# Shaping a minibinder for a Digenea nucleoside-diphosphate kinase

The target, nucleoside-diphosphate kinase from Digenea (possibly one domain of it): MKFNICFVLGGPGAGKGTVCQQIVKEYGFVHLSAGELLRQARDSPGSEFASEIQEHMKNGTIVPAEITCGLLYQAMRKNSENANCTNFLVDGFPRNDENRLCWEKDLGPHTILKNVIVLDCPDDVSFDLLLYH

The starting binder, 63 residues long: MPYYEIIKSDDPNILKFKNKDGKIFEFDYKKKKIINSIPDATVELKEINGEEVPFIILRPKKQ

In the starting complex, binder residues 53 to 58 run alongside a target strand, forming backbone hydrogen bonds with V116, V118 and the adjoining D120. Binder I6, I14 and L15 meet a target helix around Q22 and Y27, while the binder's tail reaches the acidic loop holding D120 and D123.

All structures and binding outcomes here are computed predictions, not measurements. Each candidate carries one or two swaps in the binder and is compared with the template, the best design so far.

## 1. K61->Y

K61->Y comes out level with the template in the prediction. Neither side chain at this tail position keeps a steady hold on the target, so the aromatic ring has no evident partner. K61 stays.

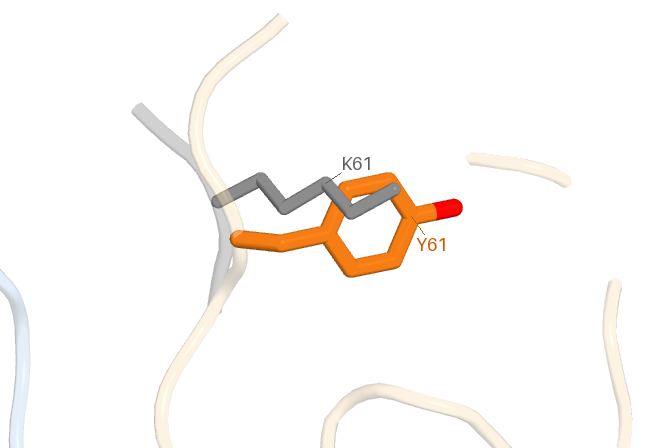
K61->Y, with no target residue close enough to draw; close-ups show the old side chain in gray, the new in orange and target residues in blue. Here and below, any dashes link polar atoms that lie close in one sampled model; the text follows the consensus of the predictions, so the two can differ.

## 2. E5->T

With E5->T, the prediction is essentially unchanged. Glutamate only grazes target Q22, as does the shorter, neutral threonine. Elsewhere, binder I57 meets target L129 while binder Y3 leaves target C121. The template is kept.

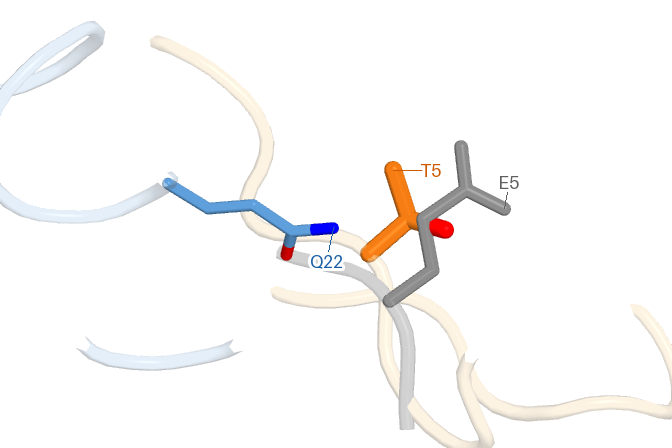
E5->T beside target Q22.

## 3. F55->W

F55->W draws even in the prediction. Phenylalanine rests against target V116 and Y132, and the larger indole adds L9 and V118. This hydrophobic patch seems to have room for either ring without rewarding the extra surface, and F55 remains.

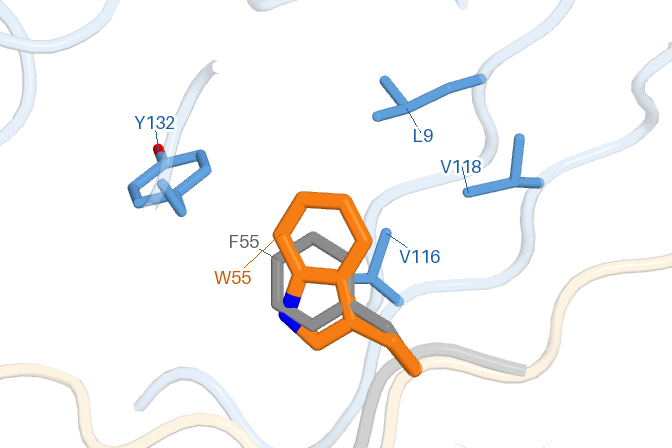
F55->W with target L9, V116, V118 and Y132.

## 4. Y29->L

Y29->L comes out ahead in the prediction and becomes the template. Tyrosine only brushes target N115, whereas leucine settles against it; binder Y3 meanwhile loses touch with target C121. Tyrosine's long, hydroxyl-tipped side chain may sit awkwardly at this edge, though the small change in contacts does not establish the cause.

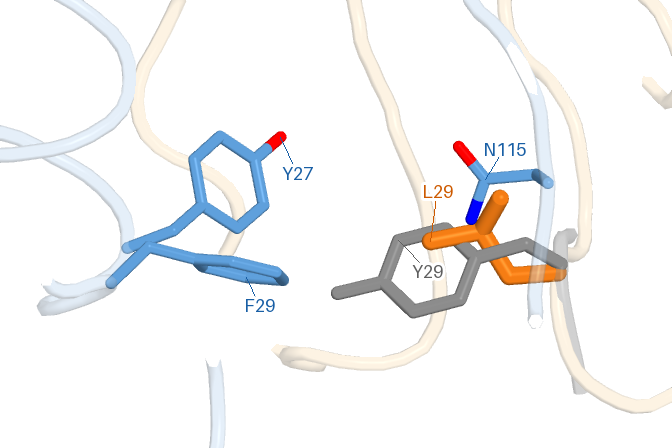
Y29->L with target Y27, F29 and N115.

## 5. I14->V

The prediction does not separate I14->V from the template. This residue hydrogen-bonds to target Y27 through its backbone, which valine does equally well. The lost carbon appears unimportant, and I14 is retained.

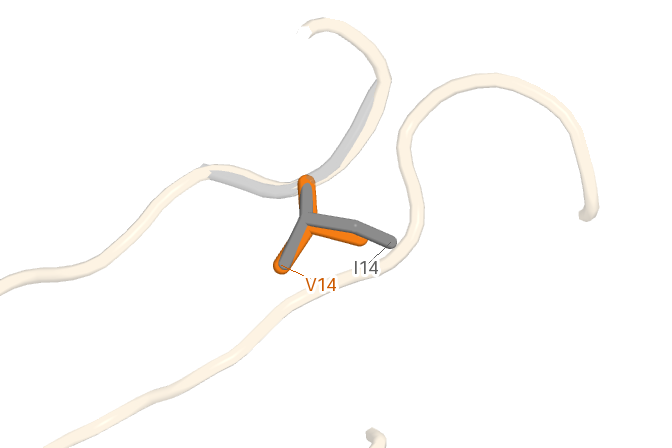
I14->V, with no target residue near enough to be drawn.

## 6. N49->K

N49->K finishes level in the prediction. Asparagine scarcely reaches target E104, while the longer lysine lies against it. The charges are complementary, but no salt bridge appears, which may be why the swap brings no advantage. It is set aside.

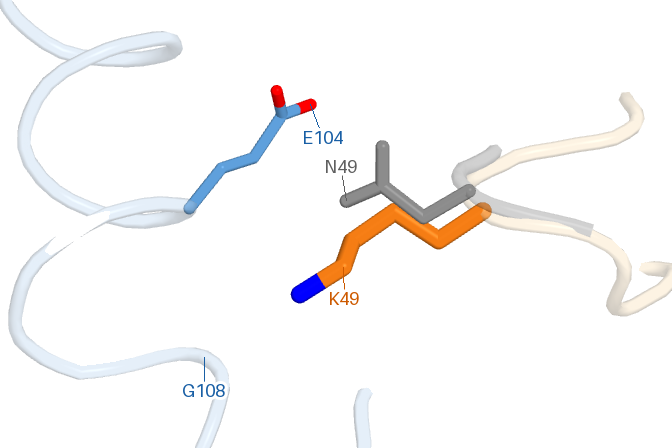
N49->K with target E104 and G108.

## 7. I6->N

For I6->N, the predicted result is a tie. Isoleucine spreads across target V19, Q22, I23, E26 and Y27. Polar asparagine keeps only Q22 and I23, along with the bond from its backbone to Q22.

Other contacts shift too. Binder Y4 forms a backbone bond with target A14, and binder F17 and P60 reach target V19 and D120, while the links from binder K16 to target Y27 and binder L29 to target N115 disappear. Gains may offset losses. I6 stays.

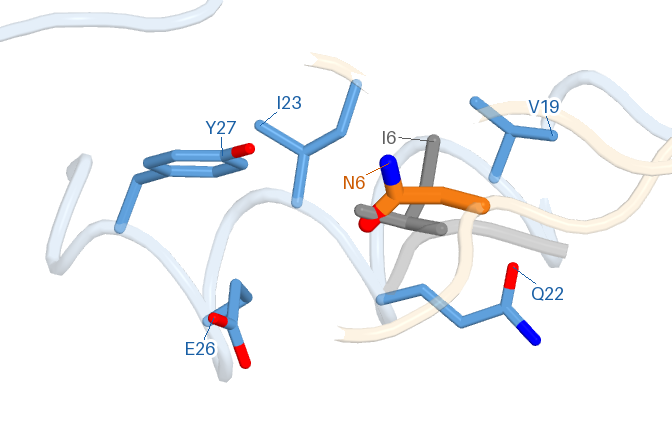
I6->N against target V19, Q22, I23, E26 and Y27.

## 8. L29->F and L58->F

Together, L29->F and L58->F come out even in the prediction. F29 touches target N115 as leucine does. F58 preserves the backbone bonds to target V118 and D120 and extends its side-chain contact from L119 to I117. However, binder I6 and K16 both let go of target Y27. The pair is tolerated but not adopted.

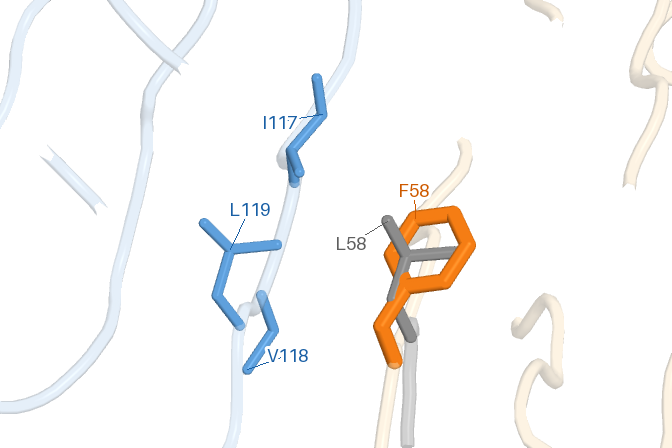
L58->F with target I117, V118 and L119.

## 9. M1->P

M1->P comes out ahead in the prediction and is carried forward. Neither residue makes steady contact with the target, and binder L29 even loosens from target N115, so the contacts do not explain the gain. Proline restricts the backbone and might steady the start of the chain, but that is conjecture.

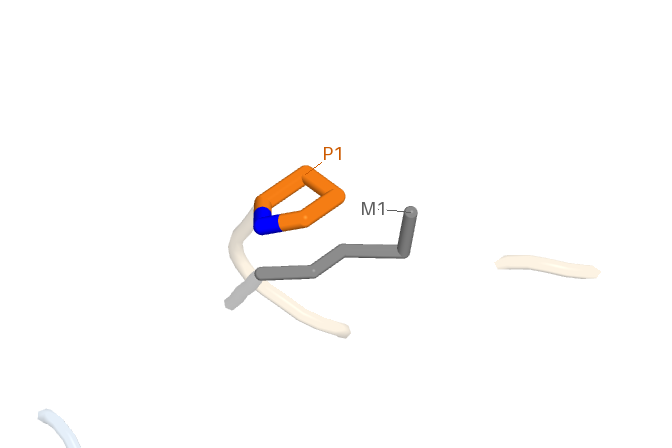
M1->P, with no target residue within drawing range.

## 10. L29->T

L29->T matches the template in the prediction. Leucine now only skims target N115, and threonine does the same. Since phenylalanine is also tolerated in candidate 8, the earlier gain looks more like a benefit of removing tyrosine than a specific need for leucine. L29 is kept.

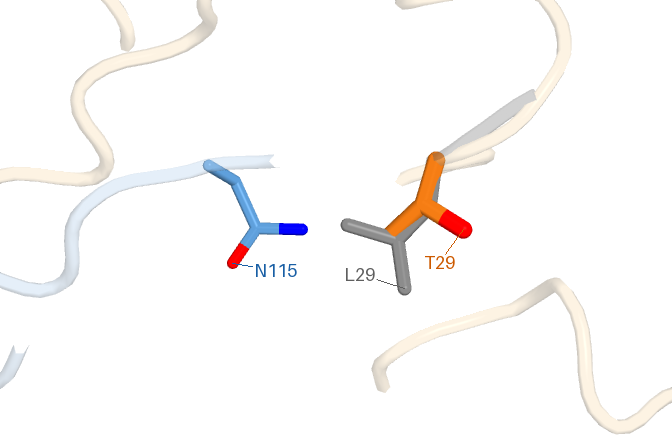
L29->T beside target N115.

## 11. K46->R

The prediction barely moves with K46->R. Lysine lies against target Y132, whereas arginine instead hydrogen-bonds to the backbone of target L129. One interaction apparently substitutes for the other, and the template keeps lysine.

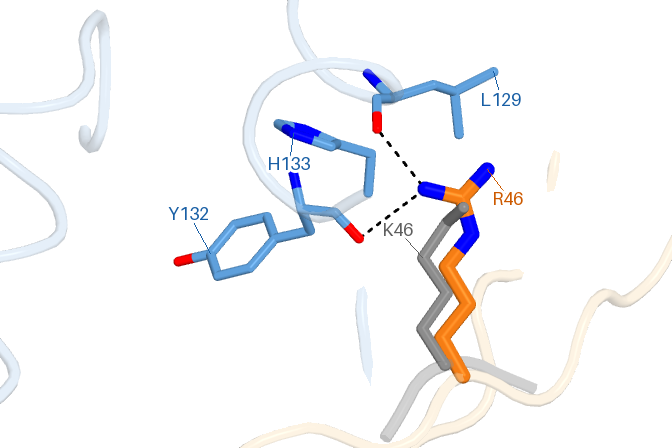
K46->R with target L129, Y132 and H133.

## 12. I6->A and K62->R

Combining I6->A with K62->R gives another predicted draw. Alanine retains target Q22 and I23 but gives up E26 and Y27. Binder I7 and S9 now engage target Y27, and binder F17 meets target V19, perhaps compensating. In the tail, arginine trades lysine's salt bridge with target D123 for contact with P122 and a bond to its backbone. Neither swap is kept.

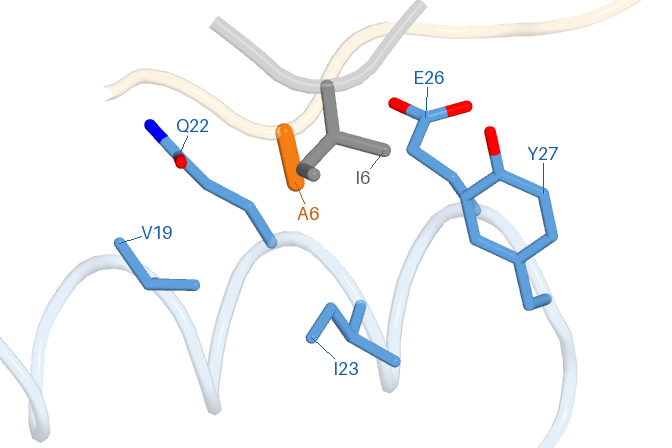
I6->A against target V19, Q22, I23, E26 and Y27.

## 13. V53->T

V53->T comes out neither ahead nor behind in the prediction. Threonine has nearly valine's branched shape and touches the same target residues, L113 and N115, while binder L29 returns to N115. Shape may matter more than polarity at this end of the strand. V53 remains.

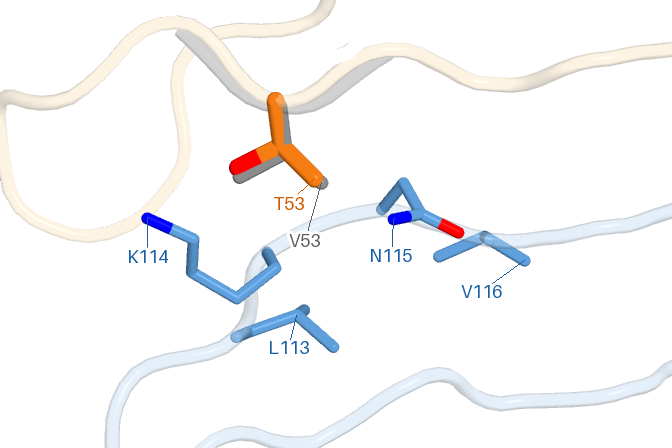
V53->T with target L113, K114, N115 and V116.

## 14. R59->K

In the prediction, R59->K holds level. Arginine forms a salt bridge with target D120, which lysine hardly reaches despite carrying the same charge. That bridge therefore seems dispensable in this setting, although R59 stays in the template.

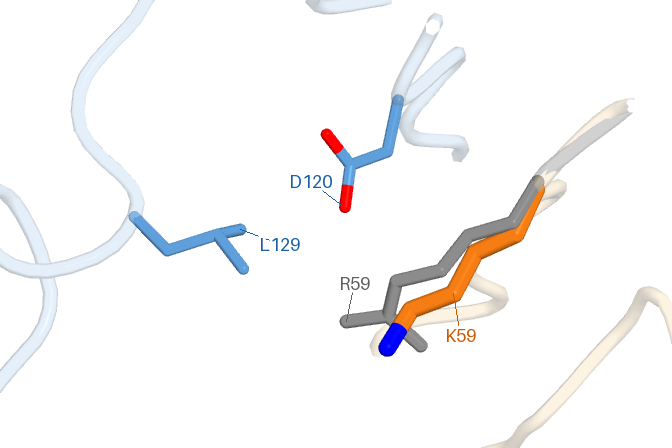
R59->K with target D120 and L129.

## 15. K16->R and L58->F

K16->R paired with L58->F ends on a par with the template in the prediction. Position 16 bonds to target Y27 through its backbone with either side chain. F58 again adds target I117, and binder I6 reaches target V19. In the tail, binder P60 leaves target C121 and binder K62 loses its salt bridge to target D123. These changes may cancel, and the template stands.

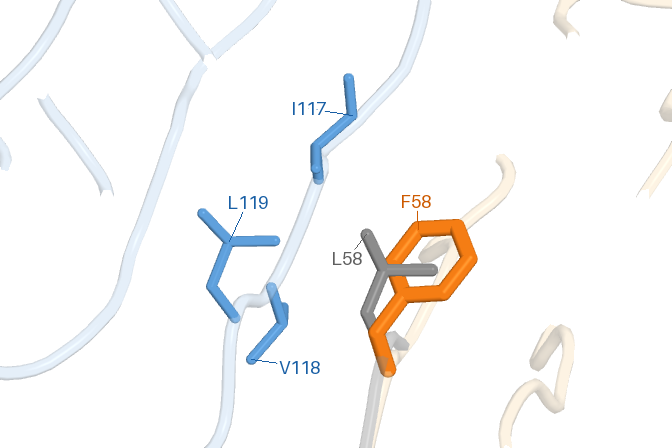
L58->F beside target I117, V118 and L119.

## 16. E5->T and I7->L

E5->T and I7->L together come out ahead in the prediction, and both are kept. Position 5 still only grazes target Q22. Isoleucine at position 7 brushes target Y27, and leucine lightly touches E26 as well. Such faint contacts explain little. E5->T alone is neutral on an earlier template, which hints at a role for leucine, but I7->L is never tested alone, so the credit belongs to the pair.

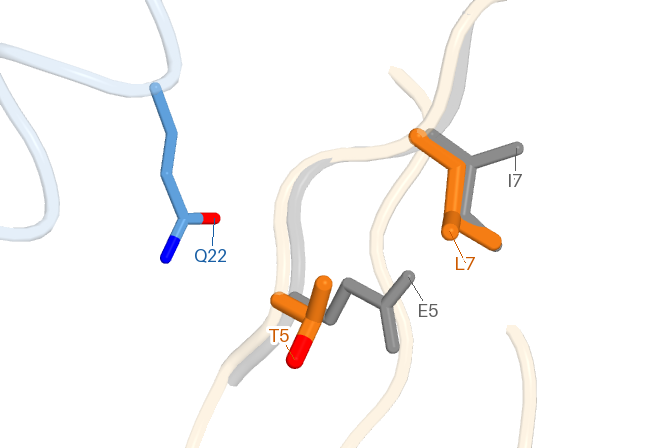
I7->L and E5->T, with target Q22.

## What this target wants from a binder

Candidate 16 is the best design overall, carrying M1->P, E5->T, I7->L and Y29->L. It comes out far ahead of the start in the prediction, with a confidently modelled interface.

Its sequence: PPYYTILKSDDPNILKFKNKDGKIFEFDLKKKKIINSIPDATVELKEINGEEVPFIILRPKKQ

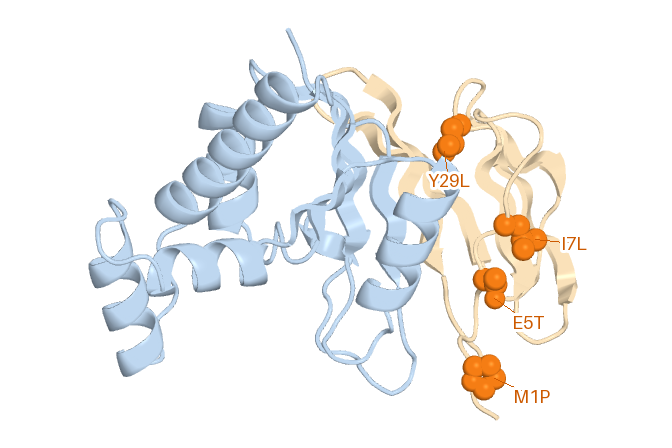
The final complex, with the target in pale blue, the binder in pale orange and the side chains changed from the start as orange spheres.

The predicted interface rests on strand pairing between binder P54, I56 and L58 and target V116, V118 and D120. The favored designs line this strand with hydrophobic side chains: an aromatic at 55 against target V116 and Y132, isoleucine at 57 against V118, and leucine or phenylalanine at 58 against L119. Position 53 accepts valine or threonine. The pairing is never disrupted in these candidates, so its importance is inferred from its persistence.

On the target helix, backbone bonds run from binder 6 to Q22 and from binder 14 and 16 to Y27, and these positions tolerate side-chain changes. Binder L15 adds a hydrophobic contact with target Y27. Basic residues at binder 59 and 62 complement the acidic target loop, though neither salt bridge appears essential.

The predicted gains come from the margins: proline at binder position 1, threonine and leucine together at 5 and 7, and replacement of tyrosine at 29. That tyrosine is the clearest thing to avoid. The predictions give no reason to enlarge residues 55 or 58, or to add a positive charge at 49, merely to touch more of the target.